Q: The target is the tRNA(Glu)-specific nuclease WapA, from Pseudomonadota: MAAGRSATYDLNGNLTGDGVWTYAYDLDNRLKTASRAGTTATLAYDPEGRLVKTTVNGTDTSLLYDGQNLAAEYGSAGTLTRRYVFGPGVDAPLVQYEGAGTTSKSWLYANQQGSVVAVANSTGATTGGVGYGPFGETDGTLPTRFGYTGQQYLAALGLYYYKARMYSPGLGRFL

The starting minibinder is: DEELREEIERGLAQIFKYLIKKGLYKEIRRAAQQYQKAFSEVFGISPEEMREIFRRAFEKALEASQ

Modelled complex:
């Protein structure tokens, strides 16, 4: 029996519960809802299967892609909250703009594995490094959506978006 | 735009400072190559100007590492 206490699964073998979170999936077996005490989230995908929207406790985040790269994030009412500049042919973000203007910037460095490990903001404040545990765990708020191996981190859910599947660093497994 | 170039220099200096502090010298070279290409395309800064920005940023980072 591979599951410890309280693991539950649907008929397609997707993890539906781990004792803390309850998960549900769409007809294509992609994570559609996640809930726990104090947090309810829904996820929406485009026809190519890319994550384009999350709603967490009624707060929307919409994601706009340019080819393979996440180009922008929008909040409620379509407000532009972040934009990204990527290097040519690489999924590593180099610059992050906050809001609609160009005055609030963060400079990002991803290592050879694609993990964002250094950040500097445009105010000239001393930057910090970004550290990860062996399974991609983080002890705090990431300064960018891109974290371990360059994947989008859904902080409210504690999950990384690995395109085909969600990955839980807390469980050390894909969902 | 001289303000943009100075802002880039300051941001890169902070990145280089962190990498020097961690002994990640190969990462500095990698970062410079990636940023030069992307920033030339995005900001329209000539490759020669980008090299000067990197040189000044690296010098600042070395000084701050003393």

How does it sit?

A: Two helices lie across the target's strands and loops. On the first, Ile8 and Ile15 pack against target Trp107, and Glu7 forms a salt bridge with Lys105. The second covers target Leu94, Val95 and Tyr109. Throughout, residues numbered below 67 are the binder's and higher ones are the target's. Every structure and binding effect here is computed, not measured.

Q: Say we engineer leucine 19 to valine, tyrosine 35 to aspartate, alanine 38 to leucine and glutamate 41 to tryptophan. Leu19 touches Tyr109, Tyr35 contacts Leu94 and Leu108, and the other two graze Pro88. Gain, loss or no change?

A: A predicted loss, with no reliable placement on the target. Shortening two packing side chains may contribute.

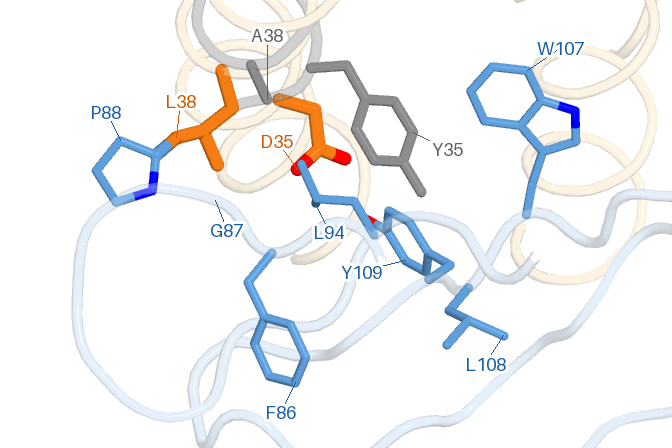
Tyrosine 35 to aspartate and alanine 38 to leucine near Pro88 and Leu94, with old side chains gray, new ones orange and target residues blue. In every panel, a dashed line is a polar contact in that particular model; only those that persist from model to model count as bonds in the text.

Q: Would arginine 30 to tyrosine and phenylalanine 39 to leucine hurt? On the second helix, Arg30 hydrogen-bonds to Tyr109 and Ala110, and Phe39 rests on Val95 and Trp107.

A: No, they are predicted to help, and this becomes the baseline. Tyr30 lies against Asn111 and Gln112, Leu39 meets Leu94, and Phe43 takes up Val95. Broader packing may outweigh the lost hydrogen bonds.

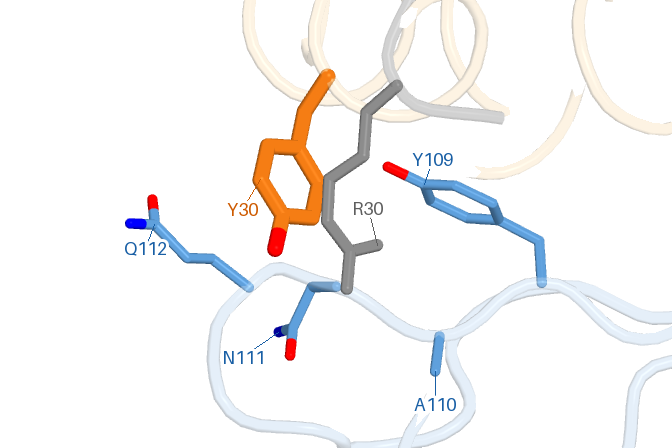
Arginine 30 to tyrosine beside Tyr109, Asn111 and Gln112.

Q: Can I safely order glutamate 7 to asparagine, glycine 11 to lysine, glutamine 14 to histidine and isoleucine 15 to serine? Along the first helix, these meet Lys105, Trp107 (barely), Thr127 and Tyr109, respectively.

A: No, predicted binding drops sharply, and the pose is uncertain. Giving up both a salt bridge and Ile15's hydrophobic bulk is probably costly.

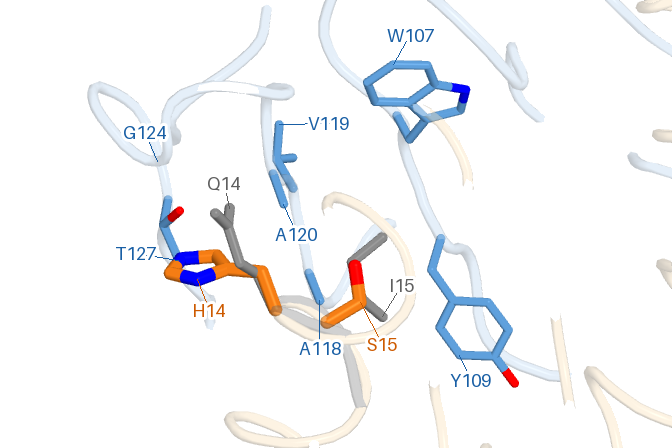
Isoleucine 15 to serine and glutamine 14 to histidine, overlaid on the baseline pose near Trp107, Tyr109 and Ala120.

Q: Say we make glutamate 2 to glutamine, glutamine 14 to glycine, tyrosine 35 to glutamate and alanine 38 to leucine. Glu2 has no steady partner, Gln14 contacts Ala120 and Thr127, and Tyr35 and Ala38 share Leu94. Which way does it go?

A: A large predicted gain, so all four enter the baseline. Glu35 retains tyrosine's contacts with Tyr109 and the Ala110 backbone, Leu38 covers Leu94, and Arg10 reaches Thr123. Leucine may fill space better while glycine lets that loop approach, but none can be credited alone.

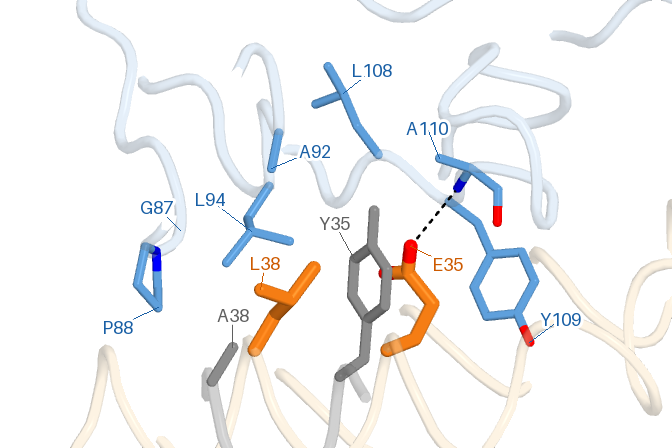
Tyrosine 35 to glutamate and alanine 38 to leucine near Leu94, Tyr109 and Ala110.

Q: Would lysine 26 to serine and glutamine 36 to serine hurt? Both are second-helix residues without lasting target contacts.

A: No, modelled binding improves, and both are kept. The serines make no steady contact either, though Lys17 and Tyr18 gain hydrogen bonds to the Gly124 and Val130 backbones. The contacts don't reveal why.

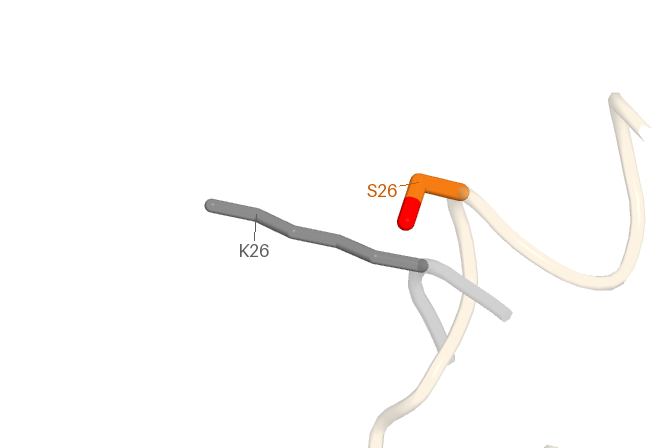
Lysine 26 to serine, with no target residue close enough to draw.

Q: Can I order tyrosine 18 to histidine and alanine 31 to isoleucine without losing binding? Tyr18 packs on Ala118, Thr126 and Gly129 and bonds to Val130; Ala31 faces Tyr109.

A: No, expect a steep fall, with no dependable pose. Histidine may be too short to reach Val130, or isoleucine may crowd Tyr109.

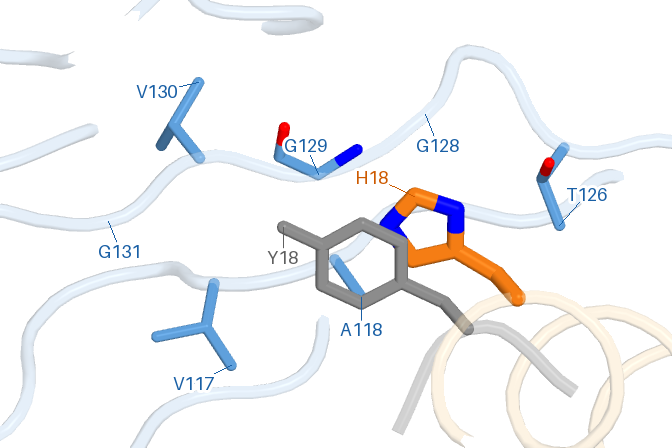
Tyrosine 18 to histidine near Ala118, Thr126 and Val130.

Q: Suppose we make arginine 10 to lysine, glycine 14 to serine, tyrosine 30 to lysine and glutamate 41 to lysine. These currently touch Ser122, Thr126, Asn111 and Pro88, respectively. Gain or loss?

A: A large predicted loss, leaving the placement unclear. Serine could crowd the loop where glycine's backbone bonds to Thr126, and lysine lacks Tyr30's flat packing surface.

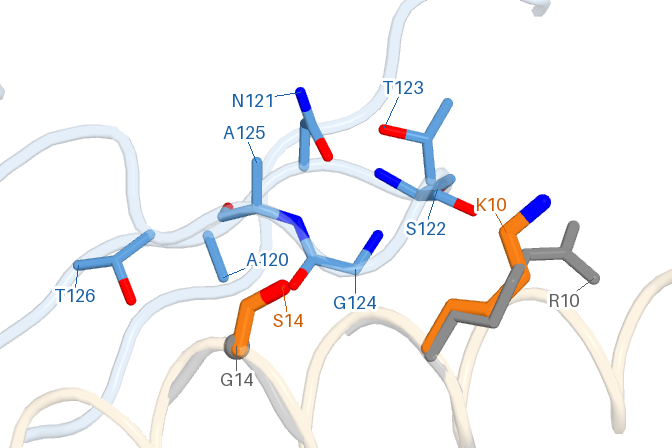
Arginine 10 to lysine and glycine 14 to serine, overlaid on the baseline pose beside Ser122, Thr123 and Thr126.

Q: Would glutamate 27 to aspartate and glutamate 41 to glutamine hurt this step? On the second helix, Glu27 hydrogen-bonds to Tyr109 and Glu41 leans on Pro88.

A: No, they are expected to help, and both join the baseline. Asp27 keeps the same bonds, while Gln41 only brushes Pro88. A shorter acid may hold Tyr109 with less flexibility, though the contacts hardly explain the gain.

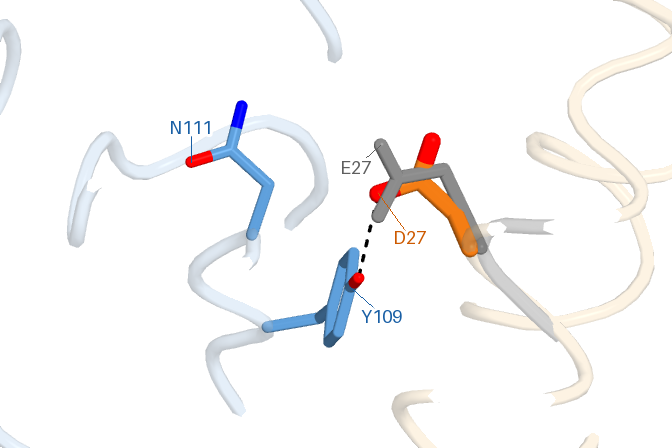
Glutamate 27 to aspartate beside Tyr109 and Asn111.

Q: Is it safe to order glutamate 35 to arginine and phenylalanine 43 to histidine? Glu35 touches Tyr109, and Phe43 covers Val95 and Trp107.

A: No, computed binding is far weaker. Arg35 adds hydrogen bonds to the Pro93 and Leu108 backbones, but His43 lets go of Val95 and Leu38 leaves Val90. The new bonds apparently cannot repay the lost hydrophobic packing.

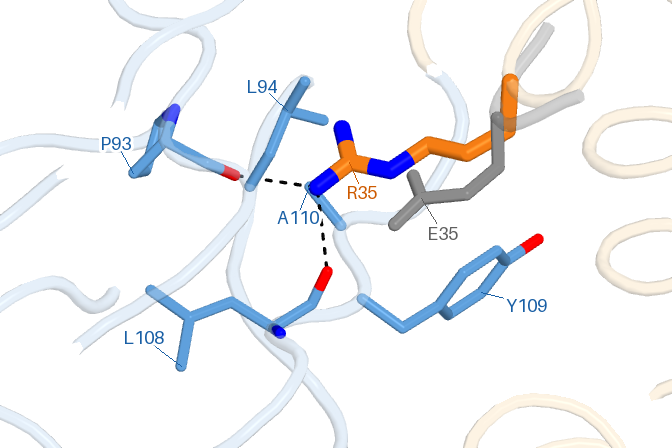
Glutamate 35 to arginine near Pro93, Leu108 and Tyr109.

Q: Say we engineer serine 26 to glutamate and, on the third helix, phenylalanine 58 to leucine. Neither steadily touches the target. Gain, loss or no change?

A: No real change is predicted, so the baseline stays. Both remain off the interface, which probably explains it.

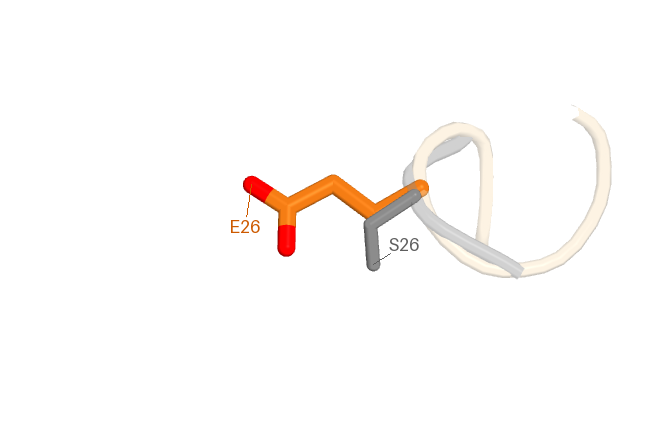
Serine 26 to glutamate, with no target residue within drawing range.

Q: Would leucine 4 to glycine, leucine 19 to glutamate, leucine 39 to lysine and phenylalanine 43 to isoleucine hurt? Leu4 skims Trp107, Leu19 touches Tyr109, and Leu39 and Phe43 span Leu94, Val95 and Trp107.

A: Yes, they are predicted to hurt badly, and no convincing pose emerges. Two charges replace leucines against largely nonpolar surface, where shedding water is probably expensive.

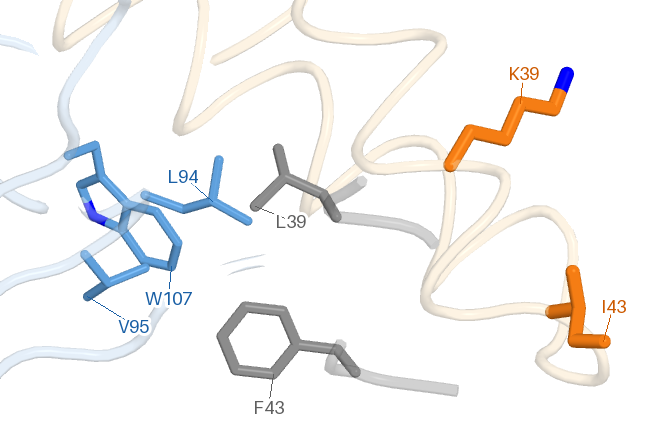
Leucine 39 to lysine and phenylalanine 43 to isoleucine, overlaid on the baseline pose near Leu94, Val95 and Trp107.

Q: Can I order leucine 39 to valine and glutamine 41 to lysine without worry? Leu39 bridges Leu94 and Trp107; Gln41 grazes Pro88.

A: No, predicted binding falls a long way. Lys41 settles on Pro88, but Val39 touches only Leu94. Valine seems too short to reach Trp107, though lysine may share the blame.

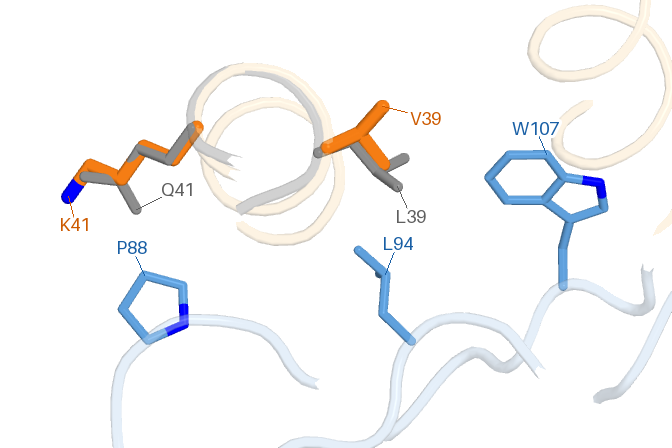
Leucine 39 to valine and glutamine 41 to lysine near Pro88, Leu94 and Trp107.

Q: Say we make aspartate 27 to glutamate and tyrosine 30 to glutamine. Both contact Tyr109, and Tyr30 also covers Asn111 and Gln112. Gain or loss?

A: A large modelled loss. Both leave Tyr109, with Glu27 moving to Asn111 and Gln30 keeping only Gln112. Earlier baselines tolerated Glu27, so losing the ring is the likelier cause.

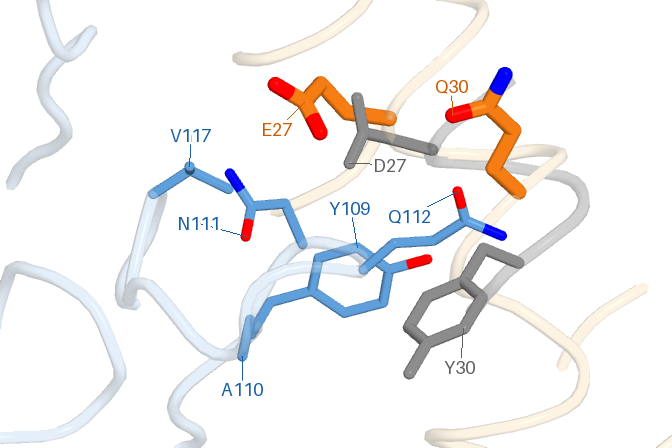
Tyrosine 30 to glutamine and aspartate 27 to glutamate near Tyr109, Asn111 and Gln112.

Q: Would glutamate 7 to leucine, isoleucine 15 to proline, leucine 38 to tyrosine and leucine 39 to phenylalanine hurt? Glu7 pairs with Lys105, Ile15 lies across Trp107 to Tyr109, and both leucines touch Leu94.

A: Yes, severely in the prediction, with no trustworthy pose. Proline probably disrupts the first helix, and the salt bridge cannot form.

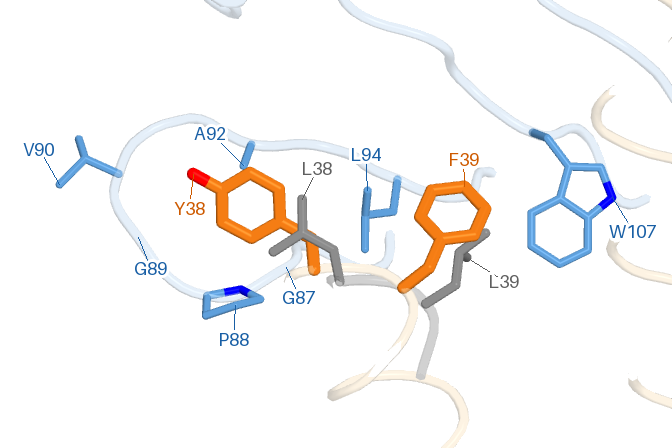
Leucine 38 to tyrosine and leucine 39 to phenylalanine near Val90, Leu94 and Trp107.

Q: Can I order glutamate 7 to phenylalanine, glycine 11 to isoleucine, aspartate 27 to isoleucine and glutamine 41 to alanine? The acids hold Lys105 and Tyr109, Gly11 skims Trp107 and Ala120, and Gln41 brushes Pro88.

A: No, expected binding drops heavily and the pose is unresolved. Nonpolar side chains cannot replace the acids' bonds, and position 11 may lack room.

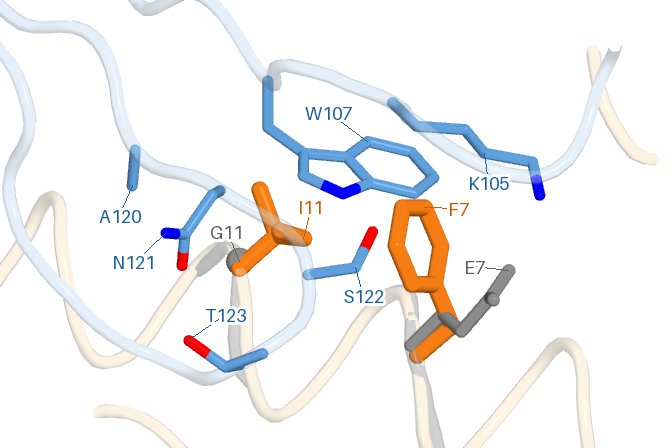
Glycine 11 to isoleucine and glutamate 7 to phenylalanine, overlaid on the baseline pose near Lys105, Trp107 and Ala120.

Q: Say we engineer isoleucine 15 to leucine and glutamate 35 to valine. Both touch Tyr109, and Ile15 also meets Trp107 and Leu108. Gain or loss?

A: A large predicted loss, without a credible placement. Position 15 may need isoleucine's particular branching, or valine may fit poorly at 35.

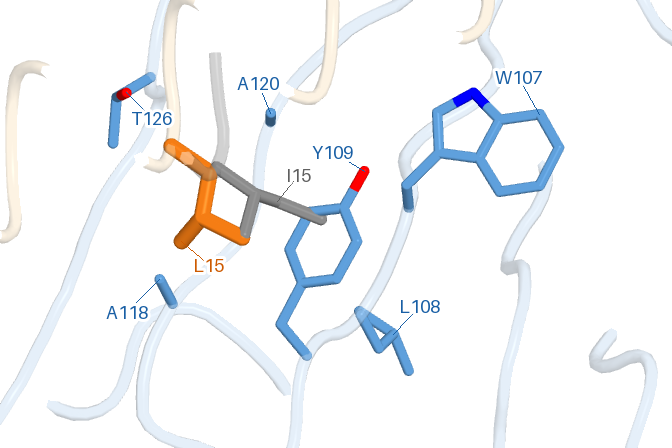
Isoleucine 15 to leucine near Trp107, Leu108 and Tyr109.

Q: Which design comes out best?

A: The baseline carrying the mutations from steps two, four, five and eight. Its predicted binding is far better than the start's, with a confidently modelled interface: DQELREEIERGLAGIFKYLIKKGLYSDIRYAAQQESKLLSQVFGISPEEMREIFRRAFEKALEASQ

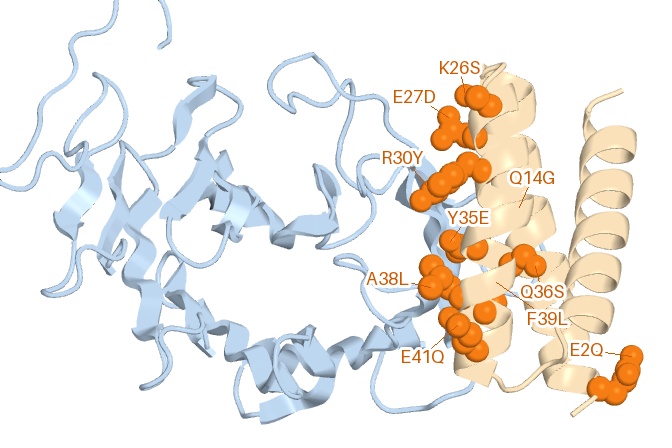
The final complex, with the target pale blue, the binder pale orange and side chains that differ from the start as orange spheres.

Q: What does this target want from a binder?

A: The predictions favor hydrophobic coverage of target Leu94, Val95 and Trp107, supplied by Ile8, Ile15, Leu38, Leu39 and Phe43. Target Tyr109 is surrounded by Leu19, Tyr30, a small Ala31 and the acids Asp27 and Glu35. On the first helix, they favor Glu7 pairing with Lys105, Arg10 and Tyr18 bonding to loop backbones, and glycines at 11 and 14.

Since mutations came in groups, individual preferences remain inferences. The predictions argue against charged or shortened side chains in the hydrophobic patch, bulk at the close approaches, proline in the first helix, and losing the rings at 18 and 30.